# Designing a minibinder against a VapC family toxin

Our target was a type II toxin-antitoxin system VapC family toxin from Neisseriaceae.

Target sequence: MRIAVDTNVLVRLLTNDHPEQVRMAVDAIRNAEQICVPTHVFCELVWVLSRTYEYGLDDIQKALESLIQLDGLIYAEDEVAAGMEQLRLGGDFADGINEYTGNIMGANQFVTFDKKAVTIMKKRHRNALYLKSDNKPKS

Starting binder: QEEEEDAQSDAALLHLLYLQYKLFLKKYEKAKAEGDEEAAEEILEDYMEQIKLLIELFEKSRARRRRRRRRQ

The two are predicted to dock like this:
């Protein structure tokens, strides 16, 4: 059987705050042959672990690495890898995904107000532009 | 290659178990500090069951991966 799971099913797998729901989530995943996880769910998961559970960067990174090692997991591997690389360098997971998918769509440059995101993307050899407001007169 | 994939999976499991231990310890120590022995015992029991479930899940994942490789 192939299932799709929402963010909270994965949260239960990666935390211990709801024992009965952890049991139910593990049973659903264990009994499935394939588990589909959309990229958006990965983004929500990272946000929940960071904001609700106050996981640090290393903990989130290792939690994601644990999840993707489950046999039968179906996900956009290249998108998630881009997000994980951005995160590994101290950036935002979603920025890595947004840059990657924009490039696949034909974008030549990732544009953001986030200077840190641009710094990290340049380390990843990606073309990014930091938008900085200024007061220069327009001609 | 098989050994490398199994090592990566084992490392992932160990990290997840450590995360569960950290969360468990925080809850357990709080219950003990509050003098709530019944809550502390329940937290310990829940933790031990969760660890068992996670180990079983990753062991099943490893077995399925090994079976798939043999069918090639």

The structures and binding effects here are all computed estimates that only experiments could confirm.

## Design 1: S9L and R65K

First, a note on S9L with R65K: predicted binding went up. On the binder's first helix, S9 had only grazed target Q69, whereas the larger leucine settled against it. On the second helix, R65 had hardly reached target Q69 and D71, but lysine hydrogen-bonded to the Q69 backbone and leaned on D71. Either change could have helped, and both were carried forward.

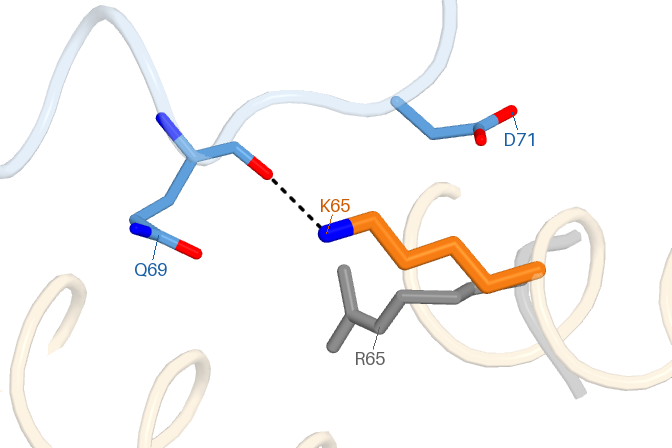
R65K beside target Q69 and D71, with the old side chain in gray, the new one in orange and target residues in blue. In every panel, a dashed line is a polar contact in that particular model; the text goes by what most predictions agree on, which may be fewer bonds.

## Design 2: L53I and K65R

If tested, L53I with K65R would be expected to trail the running best. Isoleucine, on helix 2, kept leucine's contacts with target R23 and V26. Arginine at 65 added a hydrogen bond to target Q69 but stopped resting on D71. That loss may have mattered, as may isoleucine's lower helix preference. Neither substitution was kept.

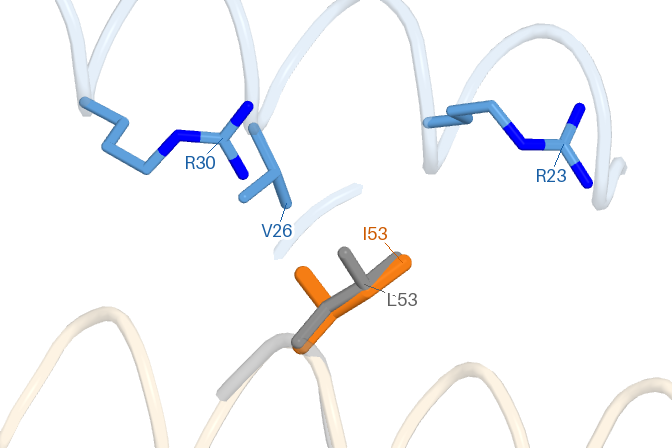
L53I near target R23, V26 and R30.

## Design 3: A12S and K65R

The binder bearing A12S and K65R was predicted to engage the target less tightly than the running best. Serine, on helix 1, reproduced alanine's contacts with target S66 and Q69, while arginine again traded target D71 for extra bonding to Q69. Suspicion fell on K65R, though it had not been tried alone. Design 1 stayed.

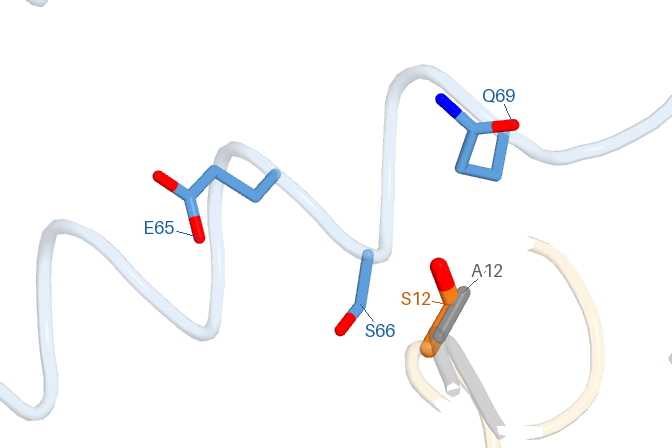
A12S near target E65, S66 and Q69.

## Design 4: L54I

The L54I variant was modelled as about equal to the running best in binding. Both side chains lay against target L13 from helix 2, so this hydrophobic contact apparently tolerated either shape. Leucine was retained.

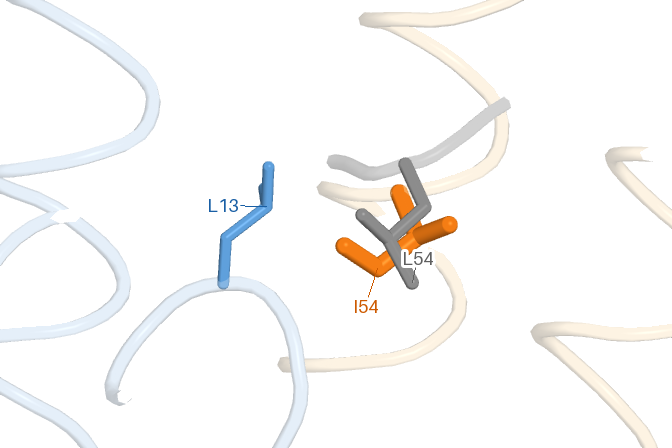
L54I beside target L13.

## Design 5: K22M

Now a note on K22M: computed binding went down. Lysine had reached from helix 1 to form a salt bridge with target D59. Methionine is similarly long but uncharged, and it found no lasting partner. Losing the charge pair probably cost this design, so K22 stayed.

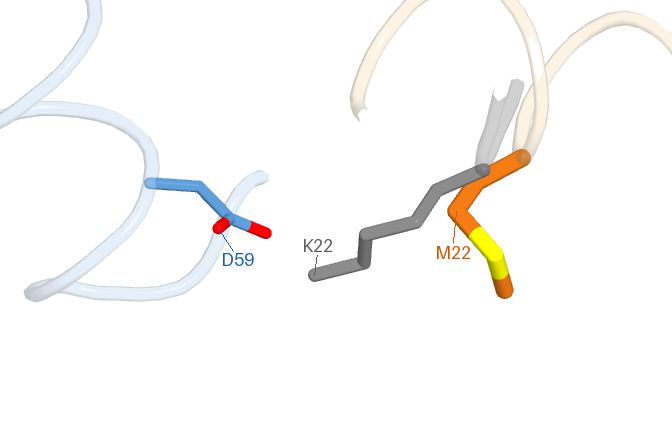
K22M near target D59.

## Design 6: L53G

Put to the test, L53G should fall behind the running best, according to the prediction. Leucine had covered target R23 and V26, whereas glycine only brushed V26. Removing the side chain presumably left a gap, and glycine also tends to loosen a helix. The substitution was dropped.

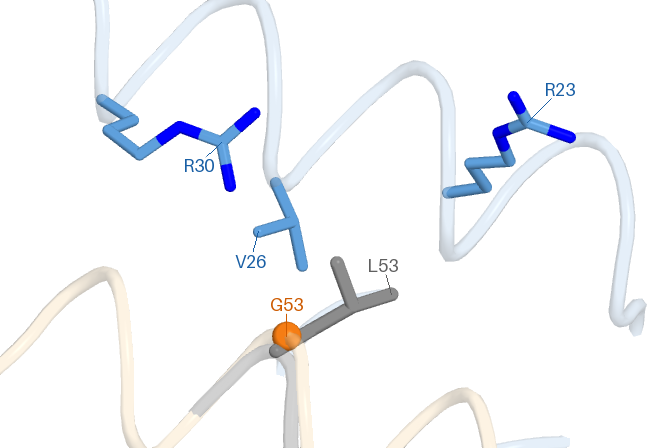
L53G facing target R23, V26 and R30.

## Design 7: L19Q and K27N

With L19Q and K27N, the binder was predicted to hold the target far less tightly than the running best. On helix 1, L19 had nestled against target Y55, D59 and A63, while K27 had bonded to the target's N16 backbone and paired with D17. The variant could not be placed reliably, so we could only speculate: polar glutamine may have suited that patch poorly, and asparagine lacks lysine's reach and charge. Both were discarded.

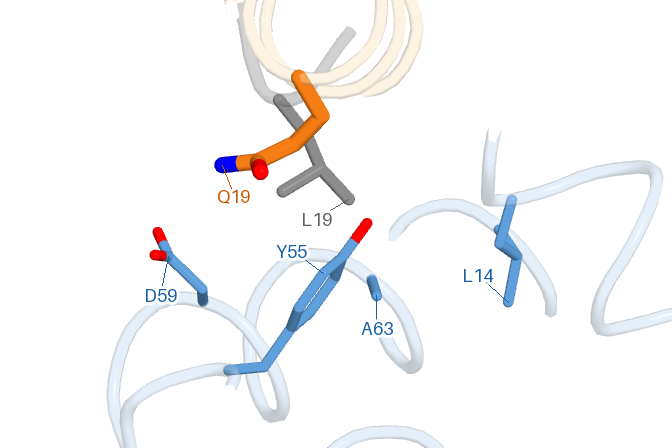
L19Q with target L14, Y55, D59 and A63.

## Design 8: F58L and R64K

The F58L and R64K variant was a weaker predicted binder than the running best. Both positions lie on helix 2. Leucine still touched target L70, as phenylalanine had. Lysine preserved the salt bridge to target D71 but lost arginine's hydrogen bonds to the A32 and E33 backbone. Arginine's broad tip can serve several acceptors at once, which may explain the drop, although the smaller residue at 58 could have contributed. Neither was kept.

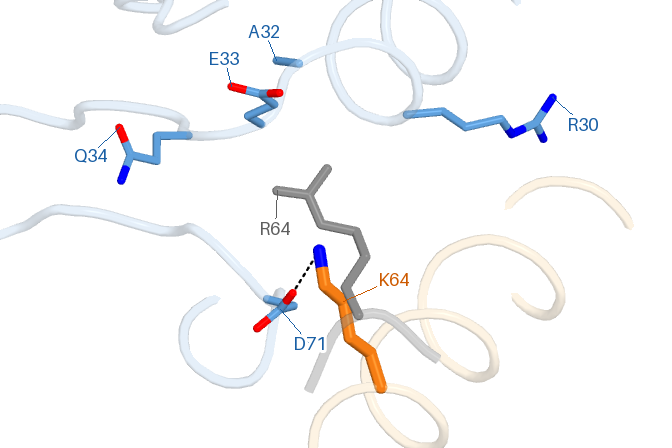
R64K among target R30, A32, E33 and D71.

## Design 9: A12S and L16V

Next, a note on A12S with L16V: modelled binding rose. Serine's hydroxyl now hydrogen-bonded to target E65, something alanine's methyl cannot do. One turn along helix 1, L16 had touched target S66, whereas valine met the nonpolar L14 and A63. Binder H15 gained a hydrogen bond to target D59, while binder K22 and K27 lost their salt bridges.

Remember that A12S had also appeared in design 3, with a different companion and a lower prediction. Perhaps the smaller valine let the helix reseat, but neither substitution was isolated. Both went forward.

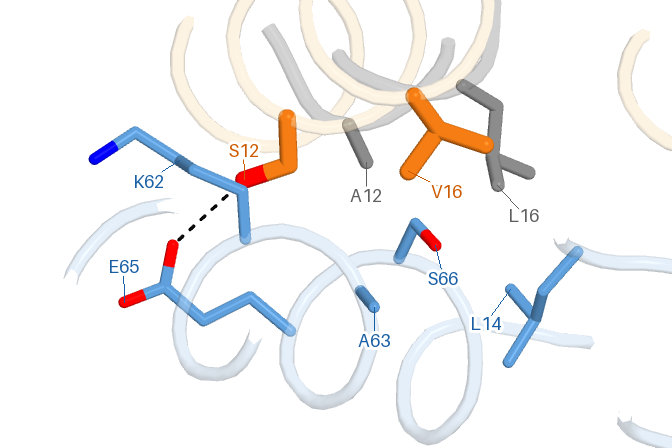
A12S and L16V near target L14, A63, E65 and S66, with the old binder laid onto the new pose.

## Design 10: Y47D and E49F

In a test, Y47D with E49F would be expected to finish behind the running best. On helix 2, position 47 hardly reached target N16 as either residue. E49, however, had formed a salt bridge with target R23, which phenylalanine merely skimmed. The missing charge pair seemed the likelier cause, and design 9 stayed.

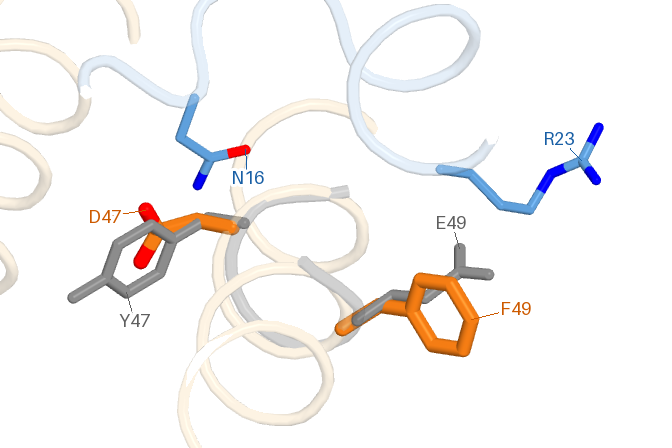
Y47D and E49F near target N16 and R23.

## Design 11: E49D and S61H

The binder carrying E49D and S61H gripped the target less tightly than the running best in the model. Aspartate kept the charge but, being one carbon shorter, apparently could not reach target R23. Farther along helix 2, histidine retained serine's hydrogen bond to the target's D71 backbone and pressed against L70 and D71, while binder K65 lost its bond to target Q69. Short reach or crowding could have been responsible. Both were dropped.

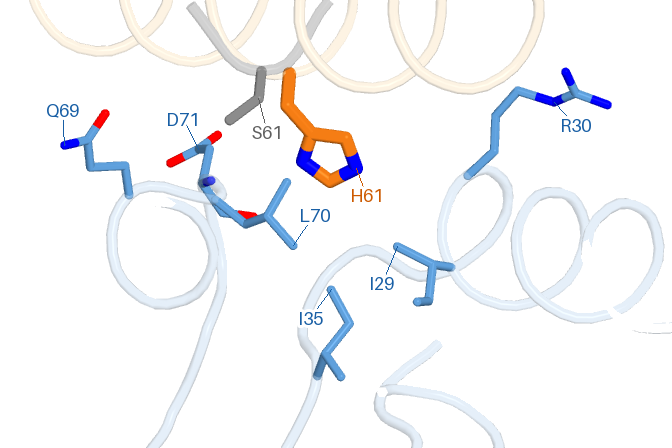
S61H near target Q69, L70 and D71.

## Design 12: L19G and S61I

The L19G and S61I variant was predicted to be a far weaker binder than the running best, and it gave no trustworthy placement. Glycine removed the side chain that had rested on target Y55 and D59. Isoleucine put a branched hydrocarbon where serine had bonded to the target's D71 backbone. Both designs that replaced L19 had now fallen steeply, suggesting an anchor, but each carried a second change. Neither substitution survived.

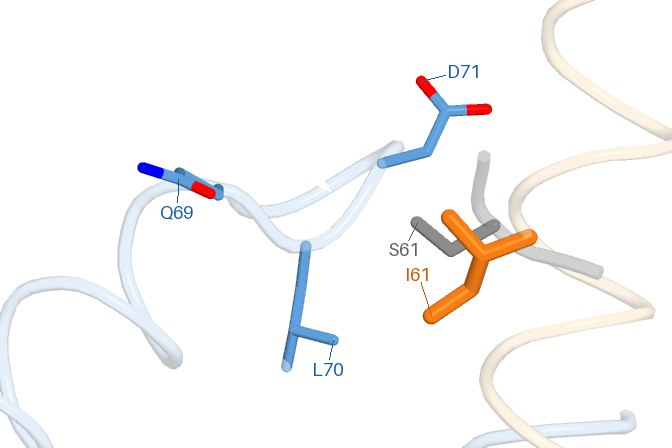
S61I with target Q69, L70 and D71.

## Design 13: Q20L

A note on Q20L: predicted binding increased. From helix 1, glutamine had hydrogen-bonded to target N16 and to the backbone of target L13 and L14. Leucine gave up all of that and simply lay against target L14 and T15, while binder L23 picked up contacts with target N16 and Y55.

Why might losing hydrogen bonds help? A buried amide must shed its water, and its new bonds may barely repay that cost, whereas burying leucine is generally favorable. Q20L was carried forward.

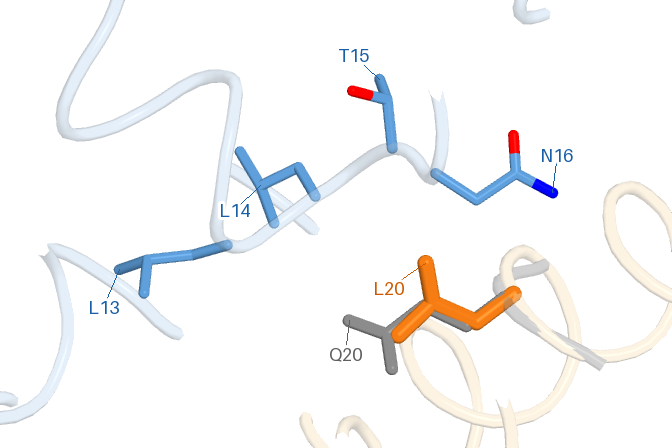
Q20L beside target L13, L14, T15 and N16.

## Design 14: Q50H

If tested, Q50H would be expected to come out ahead of the running best. Glutamine, on helix 2, had bonded to the backbone of target R12, L13 and T15. Histidine kept only the L13 bond, along with the contact with target V22. Meanwhile, binder S12 and L13 gained hydrogen bonds to target S66. The more rigid ring may have seated the binder better, though the local contacts did not explain the gain. This became the running best.

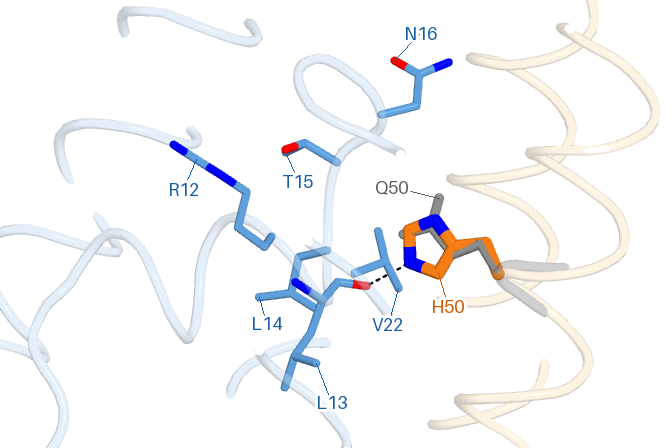
Q50H among target R12, L13, T15 and V22.

## Design 15: S12K and K65R

The binder bearing S12K and K65R was computed to engage the target less tightly than the running best. Lysine at 12 made a salt bridge with target E65 but gave up serine's side-chain bond to S66 and its contact with K62. Binder L13 also lost its bond to target S66, and arginine at 65 once more let go of target D71. The new salt bridge evidently was not enough, and both substitutions were set aside.

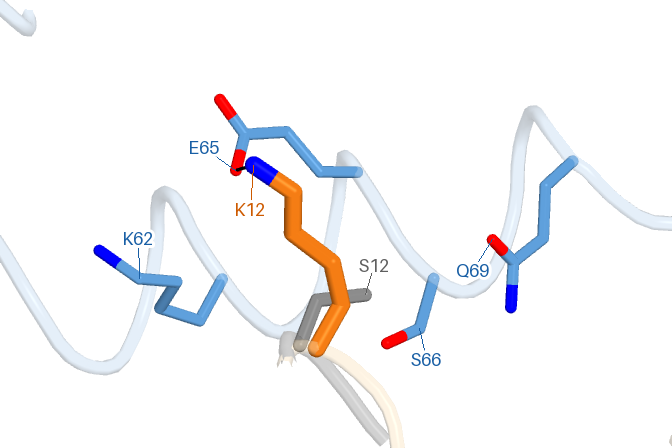
S12K near target K62, E65, S66 and Q69.

## Design 16: H15D

The H15D variant was a much weaker predicted binder than the running best. Histidine, on helix 1, had hydrogen-bonded to target D59 and rested against K62. Aspartate kept only the K62 contact and brought a negative charge close to the target's D58 and D59, so repulsion was a plausible cause. Binder K22 regained its salt bridge with target D59 without rescuing the design. H15 stayed.

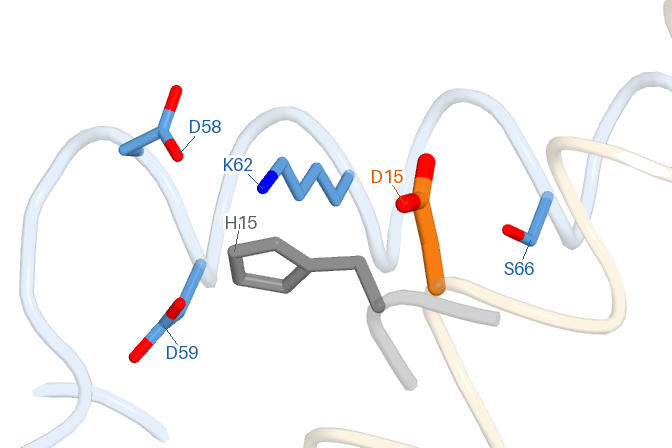
H15D near target D58, D59, K62 and S66.

## Design 17: L57M

And a note on L57M: predicted binding stayed roughly put. Leucine, on helix 2, had touched target I29, R30 and L70. Flexible methionine kept I29 and exchanged the others for target L13 and V26. One set of largely hydrophobic contacts seemed as useful as the other, and leucine was retained.

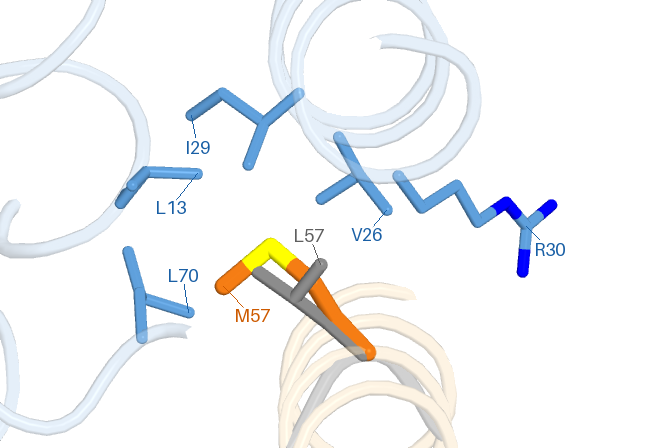
L57M among target L13, V26, I29, R30 and L70.

## The overall best

The best was design 14, carrying S9L, A12S, L16V, Q20L, Q50H and R65K. Its predicted binding was far better than the starting binder's, and its interface was modelled with confidence.

Final binder: QEEEEDAQLDASLLHVLYLLYKLFLKKYEKAKAEGDEEAAEEILEDYMEHIKLLIELFEKSRARKRRRRRRQ

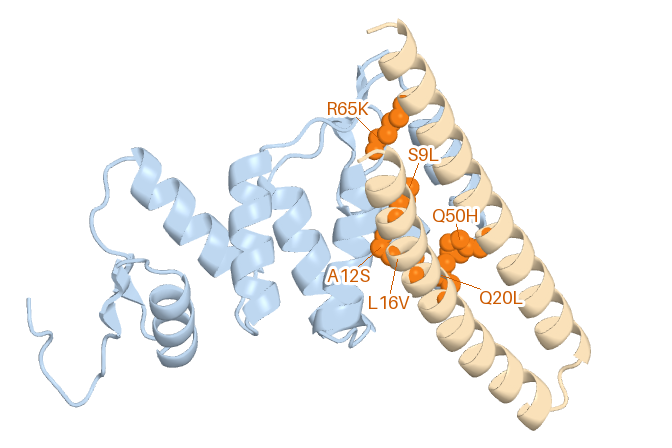
The whole final complex, with the target in pale blue, the binder in pale orange and side chains that differ from the start as orange spheres.

## What this target wants

So what did the predictions favor? First, a nonpolar core across both helices: binder L19 against target Y55, L20 against target L14 and T15, and L53 against target V22, R23 and V26, supported by binder V16, L23 and F58. Binder positions 54 and 57 accepted similar hydrophobic replacements.

Second, they favored well-placed polar groups, most clearly binder H15 beside target D59 and H50 at the target's L13 backbone. With less certainty, because the changes came in pairs, they favored small serines at binder positions 12 and 61, E49 reaching target R23, and R64 and K65 beside target D71.

The predictions argued against aspartate at binder position 15, glycine at 53 and, in the early background, removing the charge at 22. Replacing L19 or restoring arginine at 65 always accompanied a decline, though never alone. Above all, they favored fit over extra hydrogen bonds: both single substitutions that improved predicted binding gave up such bonds at their own position.